# Mutating an antibody Fv against an XRE-family regulator

An arginine at the end of a target helix lies between the antibody's two chains, meeting an acid, a leucine and a tyrosine. It belongs to an arginine-rich face of a DNA-binding transcriptional regulator from Alphaproteobacteria with an XRE-family helix-turn-helix domain. All structures and outcomes here are computed predictions, and real binding may differ.

Target sequence: MDKDLKRFIAGQLRAYRRAAKLNQAELAERIDRTSEAISNIERGKSLPALDTLMAISQTLGVPIREFFPDQGFDDDKSPNRLRLEAEAQASLRSLSDERAKIALAQLKALASA

Starting Fv: VH: QVQLQESGPGLVKPSETLSLTCTVSGFSVNSYTLHWVRQAPGKGLEWLGVIEAAGDPKYNTPFTSRLTISVDTSKNQFSLKLSSVTAADTAVYYCAREEHLSFDHWGQGTLVTVSS VL: EIVLTQSPDFQSVTPKEKVTITCRASQSVDDDLHWYQQKPDQSPKLLIKHANELESGIPSRFSGSGSGTDFTLTINSLEAEDAATYYCQQSGKYPATFGQGTKLEIK

The predicted pose of the binder on its target:
């Protein structure tokens, strides 16, 4: 588990840093860390602290979830079902509190049918 | 197929600069941490330095004033230059790829002899 | 600098016997200790990574154990092709360092 997480974060950080066209020293400077800290993460030697990971996410413009492997998702759901749930969640998040209450009521009505 | 191949002159005169190139295939030099290691005849392995993904070199302490490691992404190569060589620099020179701290692929090695 | 000391320096071994090589680090390297095999006139080949993980394509007679400062490479039934020099190596802290090597010969 710990080795697998280190390896996954290492790969993700390297990929997104390179996509941003930054070397390790440039990324380290932007997030106020040492080049050695970035090197250790990308070599799979260490896990980043949460504040480091948040700074990386903000600097690279990458959602923090991209640095975590897919674990514990309900894998008995189809890909199409997972897509529908994600779209529903995104739609709900865009609503005012008032409209979110209406949307919930509509969903409850469908569920009791 | 992952491959690394060292190339360069096999003979270098004392006080001159030893220059080697490692050409890689099956992966991008920008995607992996890459090392230079040498082995004097009949001796053990000596780590020279590393270029981390995207061009961040680091050198073993005895070599910091003489050693340069660089990458050429357009040719998918990385290079070693060792200045002011002496007979003590005669060795087989290896390039190696690091994956998560271990060196999983090595070049075949090239012998460099420092002699007048 | 982390010094790796292997034991023995040399061992002459009968085929089919079990071989044990040790590597001791001058300070903890956690499990960032790797083992390489080098046959004459060949480049090193990775055998064991992270103390105990067998590299793909390496025969199951090879195994590794240990953590921290004391590590062991074991060949459970020596084959003639296993005659080689074996190196331990750490690369978790720069400078990366190698043990002095252990040469195995066939009796």
């Amino acid at each position: 588990m710990d080795k697998d997480l280190k390896r996954f974060i290492a790969g993700q950080l390297r990929a997104y840093r390179r996509a941003a066209k930054l070397n390790q020293a440039e990324l380290a400077e932007r997030i106020d860390r040492t080049s050695e800290a970035i090197s250790n993460i990308e070599r799979g030697k260490s896990l980043p602290a949460l504040d480091t990971l948040m700074a990386i996410s903000q600097t690279l413009g990458v959602p923090i979830r991209e640095f975590f492997p897919d674990q514990g998702f309900d894998d008995d759901k189809s890909p199409n079902r997972l897509r529908l749930e994600a779209e529903a969640q995104a739609s709900l998040r865009s609503l005012s509190d008032e409209r979110a209450k209406i949307a919930l009521a509509q969903l409850k009505a469908l569920a009791s049918a | 197929q992952v491959q690394l191949q060292e190339s360069g002159p096999g003979l270098v005169k004392p006080s001159e600069t030893l220059s080697l190139t490692c050409t890689v295939s099956g992966f991008s030099v920008n995607s992996y941490t890459l090392h230079w290691v040498r082995q004097a005849p009949g001796k053990g392995l000596e780590w020279l330095g590393v270029i981390e993904a995207a061009g961040d070199p680091k050198y073993n302490t005895p070599f910091t004033s003489r050693l340069t490691i660089s990458v050429d992404t357009s040719k998918n190569q990385f290079s070693l230059k060792l200045s002011s060589v002496t007979a003590a620099d005669t060795a087989v020179y290896y390039c190696a790829r690091e994956e998560h701290l271990s060196f999983d692929h090595w070049g075949q090695g090239t012998l460099v002899t420092v002699s007048s | 600098e982390i010094v790796l000391t292997q034991s023995p320096d040399f061992q002459s071994v009968t085929p089919k016997e079990k071989v044990t090589i040790t590597c001791r680090a001058s300070q903890s390297v956690d499990d960032d200790l790797h083992w390489y095999q080098q046959k004459p006139d060949q480049s090193p080949k990775l055998l064991i990574k992270h103390a105990n993980e067998l590299e793909s394509g390496i025969p199951s007679r090879f195994s590794g154990s240990g953590s921290g400062t004391d590590f062991t490479l074991t060949i459970n039934s020596l084959e003639a092709e296993d005659a080689a020099t074996y190196y331990c190596q750490q690369s978790g802290k720069y400078p990366a360092t190698f043990g002095q090597g252990t040469k195995l010969e066939i009796k």

Binder residues are labelled heavy or light and numbered sequentially along each chain. Initially, that arginine, target Arg43, touches heavy Glu98 and Leu101 and light Ser91 and Tyr94.

## Heavy p.Ser31Asn + p.Glu52Gly

What happens when heavy Ser31 becomes asparagine and heavy Glu52 becomes glycine?

The variant is predicted to bind more weakly than the start. Originally, the heavy Ser31 backbone in CDR-H1 hydrogen-bonds to target Arg14, and heavy Glu52 in CDR-H2 to target Gln24 and Ser39. Glycine cannot supply those side-chain bonds, but the variant has no reliable pose to confirm the cause.

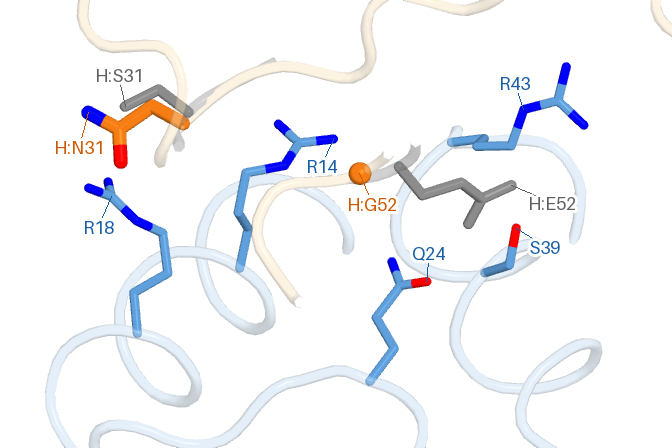
Heavy p.Ser31Asn + p.Glu52Gly overlaid on the earlier pose, with old side chains gray, new ones orange, and target residues including Arg14, Gln24 and Ser39 blue. Dashes in these pictures mark polar contacts in a single prediction; the text goes by what most predictions agree on, which may be fewer bonds.

## Heavy p.Asn30Pro + p.Asp56Glu

How do proline at heavy 30 and a longer acid at heavy 56 fare?

Predicted binding is weaker, so the start stays. There, heavy Asn30 rests against target Arg18 and bonds to it through its backbone, while heavy Asp56 bonds to the target Gln24 backbone. Either mutation might upset this geometry, though the new placement is uncertain.

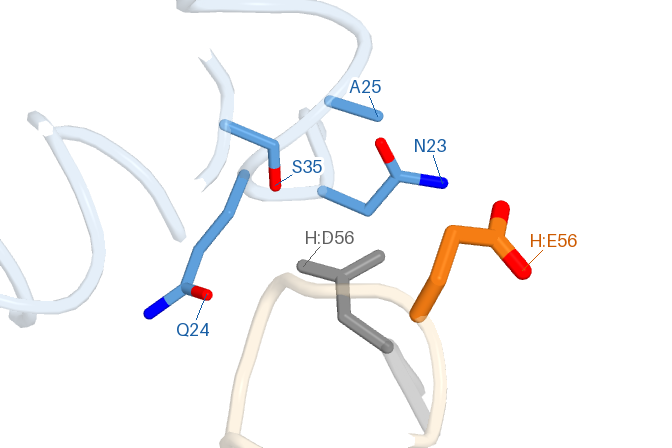
Heavy p.Asp56Glu overlaid on the earlier pose, near target Asn23 and Gln24.

## Heavy p.Gly55Asn

What does asparagine do in place of heavy Gly55 in CDR-H2?

This design is predicted to bind more tightly and becomes the best design so far. Glycine has no lasting target contact, whereas asparagine lies against target Gln24 and hydrogen-bonds to its backbone and side chain. An amide both donates and accepts hydrogen bonds, which probably suits this polar patch.

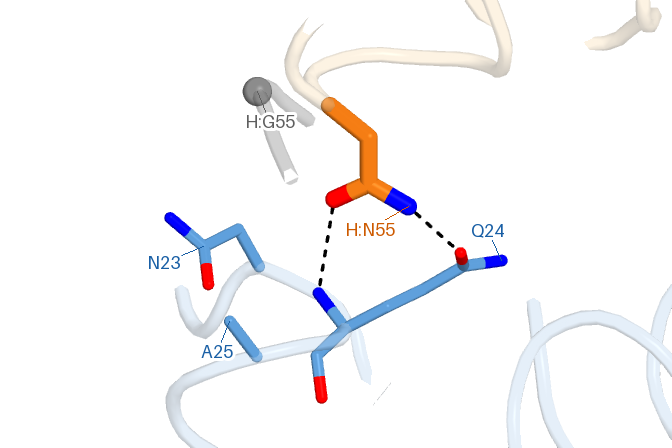
Heavy p.Gly55Asn beside target Asn23, Gln24 and Ala25.

## Heavy p.Ser31Asp + p.Leu101Glu

How does this basic surface receive acids at heavy 31 and 101?

The pair is predicted to bind far more weakly and is dropped. Heavy Ser31 bonds to target Arg14, and heavy Leu101 in CDR-H3 sits against target Arg43 and Lys45. Their long hydrocarbon stems may prefer a nonpolar neighbour, but the variant's own contacts cannot be established.

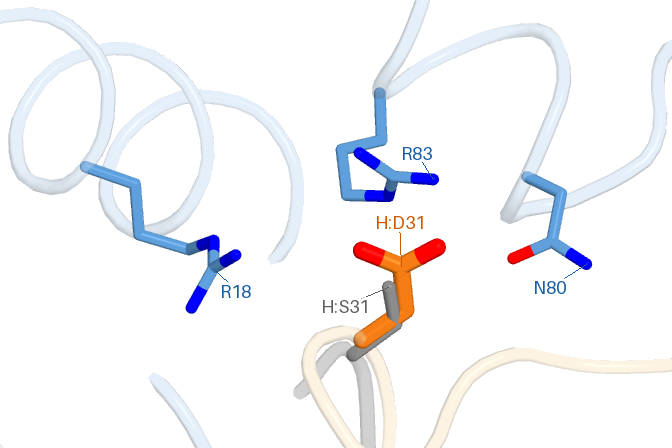
Heavy p.Ser31Asp overlaid on the earlier pose, near target Arg18.

## Heavy p.Leu101Thr + light p.Gly92Ile

What about threonine at heavy 101 with isoleucine at light 92 in CDR-L3?

Much weaker binding is predicted, and neither is kept. No dependable pose emerges. Threonine may cover target Arg43 and Lys45 less well than leucine, and isoleucine may crowd a spot where light Gly92 only grazes them.

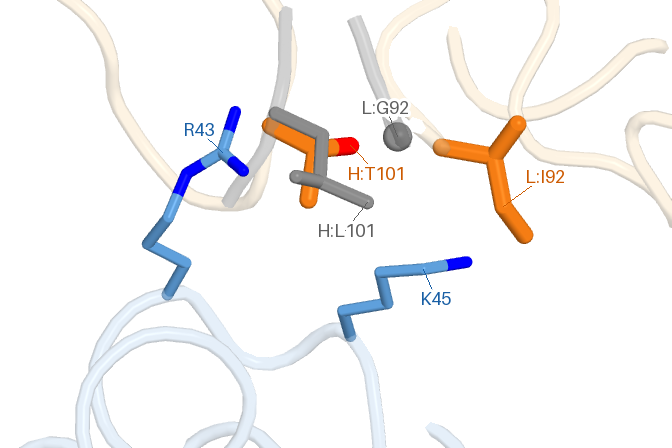
Heavy p.Leu101Thr + light p.Gly92Ile overlaid on the earlier pose, near target Arg43 and Lys45.

## Heavy p.Asn55Gly + p.Glu99Asp

What if heavy 55 returns to glycine while heavy Glu99 in CDR-H3 shortens to aspartate?

This variant is predicted to bind far more weakly than the best design so far, and its position on the target is unclear. Removing the asparagine's bonds to target Gln24 probably contributes. Heavy Glu99 has no stable contact beforehand, leaving its share unexplained.

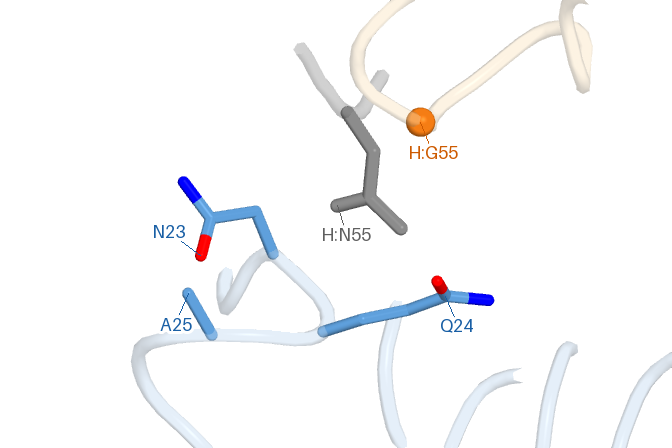
Heavy p.Asn55Gly beside target Asn23, Gln24 and Ala25.

## Heavy p.Asn30Asp + p.Ala54Gly

What follows from aspartate at heavy 30 and glycine at heavy 54?

Tighter binding is predicted, and both mutations carry forward. Heavy Asp30 retains the contacts with target Arg18 and adds a salt bridge to it, while heavy Gly54, like alanine, only skims the surface. Elsewhere, light His50 gains a hydrogen bond to target Arg7, and light Asp32 loses its bridge to target Lys45. The new charge pair may help, but neither mutation is tested alone.

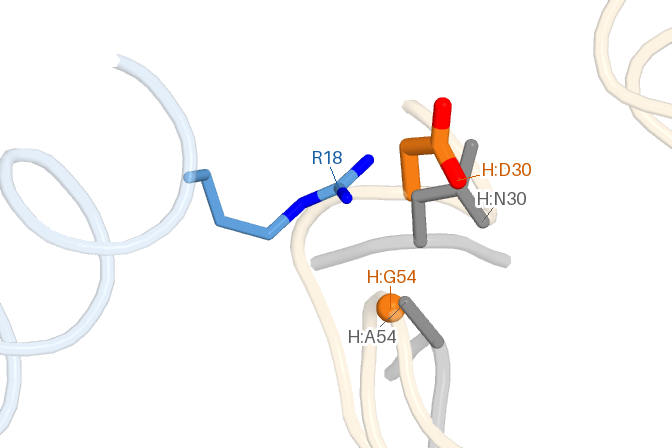
Heavy p.Asn30Asp + p.Ala54Gly beside target Arg18.

## Heavy p.Asp30Trp

How does tryptophan compare with aspartate at heavy 30?

The design is predicted to bind much more weakly, so aspartate stays. The ring lies against target Arg18, Leu22 and Asn23, but the salt bridge and backbone hydrogen bond to Arg18 disappear. Broader packing apparently cannot replace these polar contacts.

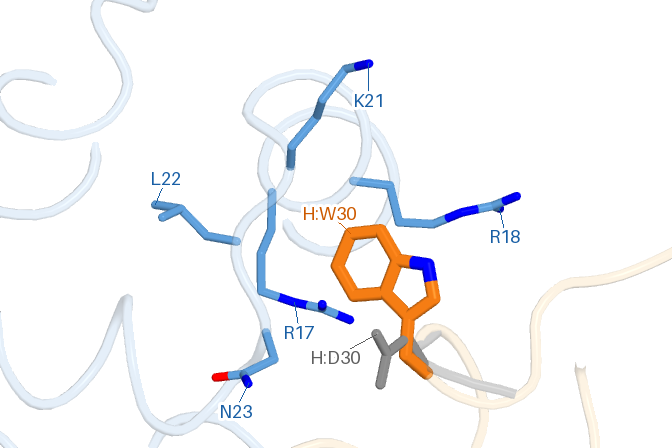
Heavy p.Asp30Trp near target Arg18, Leu22 and Asn23, with the old binder overlaid on the new pose.

## Heavy p.Gly54Val

What does valine do at heavy 54 in CDR-H2?

Predicted binding weakens sharply, and glycine remains. Glycine brushes target Arg17, Arg18 and Asn23, while valine brushes only Asn23. Neighbouring heavy Asn55 loses its packing and side-chain bond with target Gln24, although light Asp32 regains its bridge. A branched side chain may distort this turn.

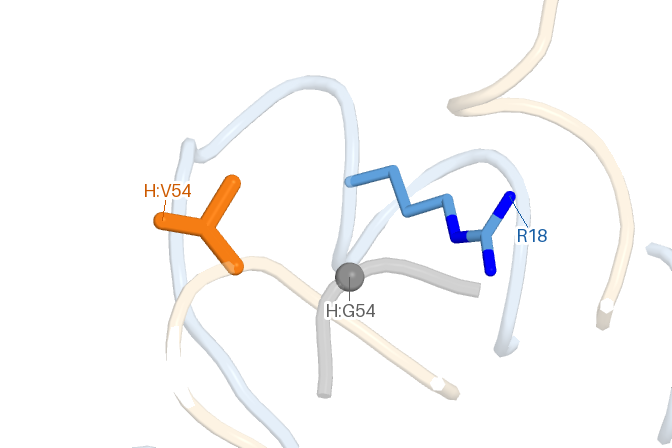
Heavy p.Gly54Val beside target Arg18.

## Heavy p.Thr33Ser

What comes of trimming heavy Thr33 in CDR-H1 to serine?

The variant is predicted to bind far more weakly and is set aside. Threonine hydrogen-bonds to target Arg14, but serine holds no steady contact, perhaps because the missing methyl group helps orient the hydroxyl. Light His50 and Glu53 also lose their bonds to target Arg7, while light Asp32 again pairs with target Lys45.

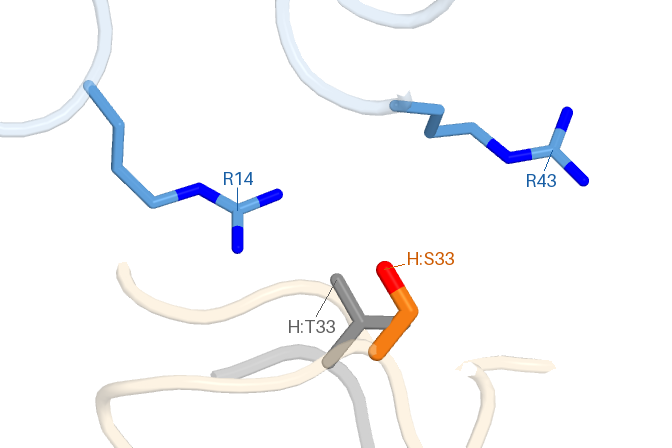
Heavy p.Thr33Ser beside target Arg14 and Arg43.

## Heavy p.Ser31Gln + p.His100Phe

How do glutamine at heavy 31 and phenylalanine at heavy 100 in CDR-H3 perform?

With both, the Fv is predicted to bind more tightly and becomes the best design so far. Where serine offers a backbone bond to target Arg14, glutamine hydrogen-bonds to target Arg17 and the Leu22 backbone, bonds to Arg18 through its own backbone, and rests on Arg18 and Lys21. Phenylalanine extends histidine's packing from target Arg7 to Arg14 and Arg43, plausibly because aromatic rings suit arginine's flat, charged end.

Heavy Asp30 trades its salt bridge for packing against target Asn23. Heavy Tyr32 and Ala53 gain contacts, while heavy Glu52 and Asn55 lose some with target Gln24. The credit belongs to the pair.

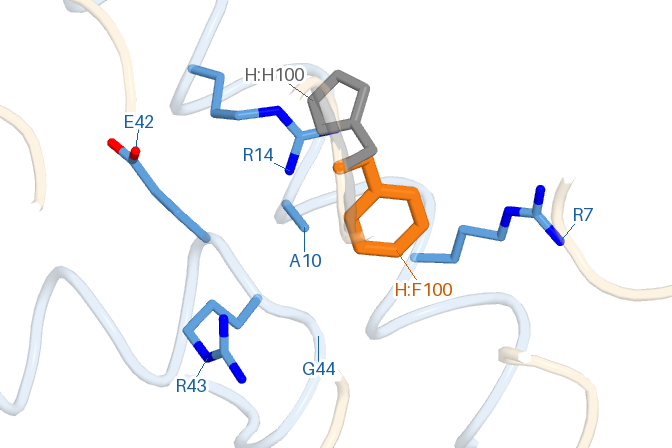
Heavy p.His100Phe near target Arg7, Arg14 and Arg43, with the old binder overlaid on the new pose.

## Heavy p.Gln31Ser + p.Leu101Gly

What if heavy 31 reverts to serine and heavy Leu101 becomes glycine?

Far weaker binding is predicted, and neither is retained. The glutamine's network shrinks to a hydrogen bond with target Arg18, and glycine gives up leucine's packing against target Arg43. The binder shifts and picks up contacts with target Arg7, Ala10 and Lys45, which apparently do not compensate.

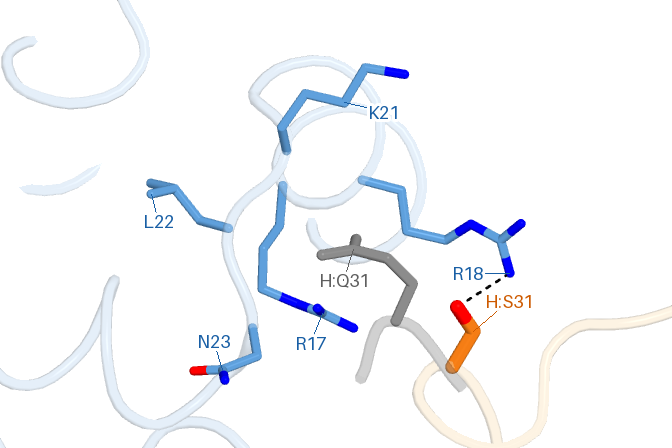
Heavy p.Gln31Ser beside target Arg17, Arg18, Lys21 and Leu22.

## Heavy p.Gln31Pro + p.Asn55Lys

Where do proline at heavy 31 and lysine at heavy 55 lead?

This design is predicted to bind much more weakly and is discarded. In a shifted pose, proline leans on target Arg14 and Arg18 without glutamine's hydrogen bonds. Lysine scarcely reaches target Gln24 and Ser35, both bonded by asparagine. Losing either amide could matter.

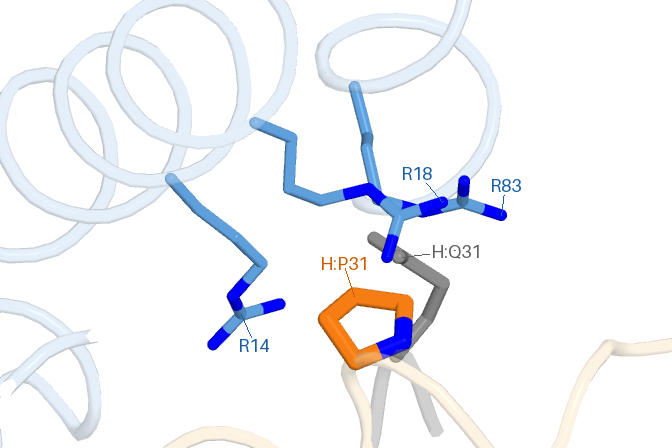
Heavy p.Gln31Pro near target Arg14 and Arg18, with the old binder overlaid on the new pose.

## Heavy p.Tyr32Glu + light p.Gly92Tyr

What is the effect of glutamate at heavy 32 and tyrosine at light 92?

Predicted binding is weaker, so both are dropped. Glutamate replaces heavy Tyr32's packing against target Arg18 with a salt bridge, but heavy Gln31 loses hold of that arginine. Light Tyr92 lacks glycine's backbone bond to target Arg43 and merely grazes Lys45. These losses may outweigh the new bridge.

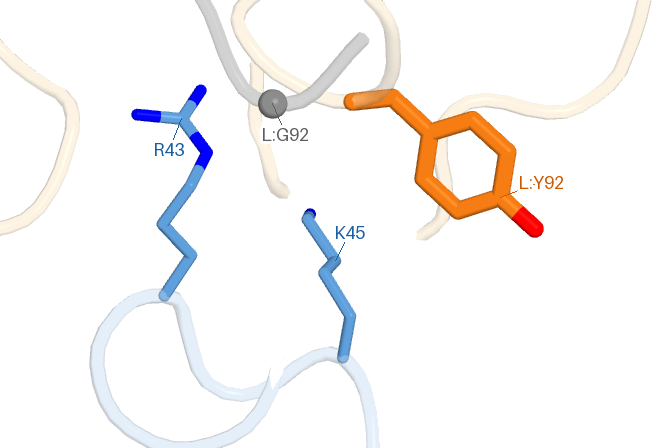
Light p.Gly92Tyr beside target Arg43 and Lys45.

## Light p.His50Phe + p.Glu53Asp

How does CDR-L2 respond to phenylalanine at light 50 and aspartate at light 53?

The Fv is predicted to bind far more weakly, and the loop stays unchanged. Phenylalanine meets target Arg7 as histidine does, but aspartate loses glutamate's salt bridge to it, probably through shorter reach. Heavy Gln31 also leaves target Lys21, and light Gly92 loses its bond to target Arg43.

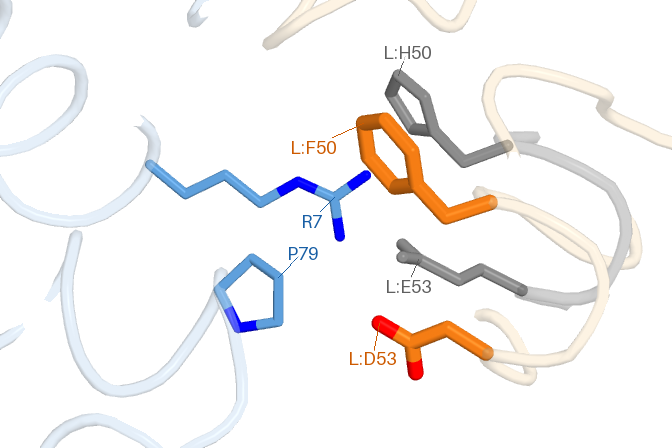
Light p.His50Phe + p.Glu53Asp beside target Arg7 and Pro79.

## Heavy p.Asp30Asn + p.Ala53Asp

What happens with asparagine back at heavy 30 and aspartate at heavy 53?

The prediction is weaker binding, and neither carries forward. Heavy 30 loosens its contact with target Asn23. Heavy Asp53 keeps alanine's backbone bond with target Gln24 and bridges to Arg17, but also approaches target Glu42, where repulsion may offset the gain.

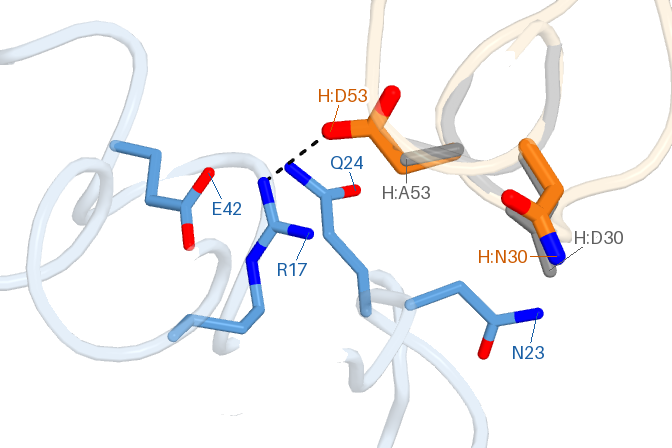
Heavy p.Asp30Asn + p.Ala53Asp beside target Arg17, Asn23, Gln24 and Glu42.

## Heavy p.Asn55Gln + light p.Tyr94Phe

How do glutamine at heavy 55 and phenylalanine at light 94 compare with the residues they replace?

The variant is predicted to bind more weakly. Glutamine still hydrogen-bonds to target Gln24 but only rests against Ser35. Phenylalanine loses tyrosine's bond and packing with target Arg43, and backbone bonds from heavy Ala53 and light Ser91 and Gly92 vanish too. The tyrosine hydroxyl may help hold that arginine in place.

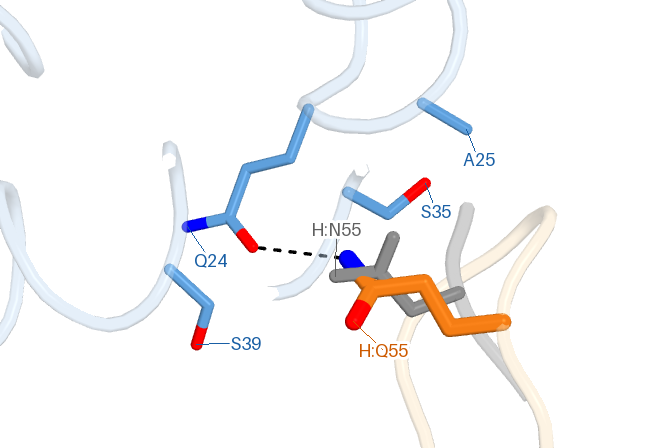
Heavy p.Asn55Gln beside target Gln24 and Ser35.

## What this target wants from a binder

The best design overall carries heavy p.Asn30Asp + p.Ser31Gln + p.Ala54Gly + p.Gly55Asn + p.His100Phe and is predicted to bind far more tightly than the start.

Final Fv: VH: QVQLQESGPGLVKPSETLSLTCTVSGFSVDQYTLHWVRQAPGKGLEWLGVIEAGNDPKYNTPFTSRLTISVDTSKNQFSLKLSSVTAADTAVYYCAREEFLSFDHWGQGTLVTVSS VL: EIVLTQSPDFQSVTPKEKVTITCRASQSVDDDLHWYQQKPDQSPKLLIKHANELESGIPSRFSGSGSGTDFTLTINSLEAEDAATYYCQQSGKYPATFGQGTKLEIK

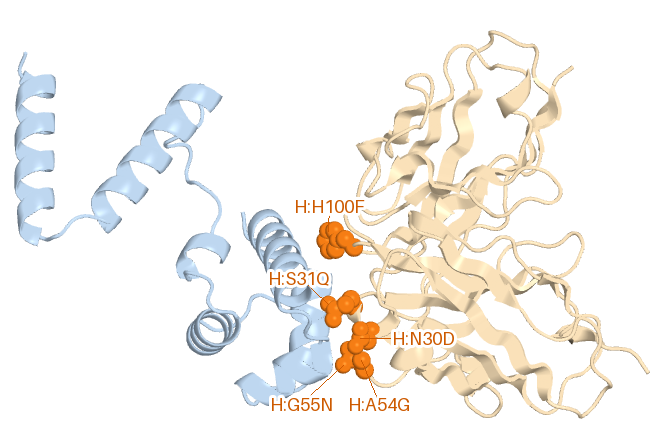
The final complex, with the target pale blue, the binder pale orange and side chains that differ from the start as orange spheres.

The predictions favor surrounding the target's arginines with both charge and packing. Target Arg43 takes acids at heavy 52 and 98, nonpolar heavy Phe100 and Leu101, and hydrogen bonds from light Tyr94 and the CDR-L3 backbone. Target Arg7 pairs with light Asp31 and Glu53, and target Arg14 and Arg18 with heavy Glu99.

From target Arg17 to Gln24, they favor amides at heavy 31 and 55, supported by heavy Asp30, Tyr32, Thr33 and a small residue at heavy 54. Among the retained mutations, only heavy p.Gly55Asn shows a gain on its own.

They disfavor tryptophan at heavy 30, valine at heavy 54 and serine at heavy 33. Paired steps also suggest avoiding prolines in CDR-H1, bulk at light 92, a shorter acid at light 53, and small or polar residues at heavy 101. Even on this basic surface, designs adding acids at heavy 31, 32, 53 or 101 are predicted to bind more weakly, so charge seems useful only where the neighbouring packing and hydrogen bonds accommodate it.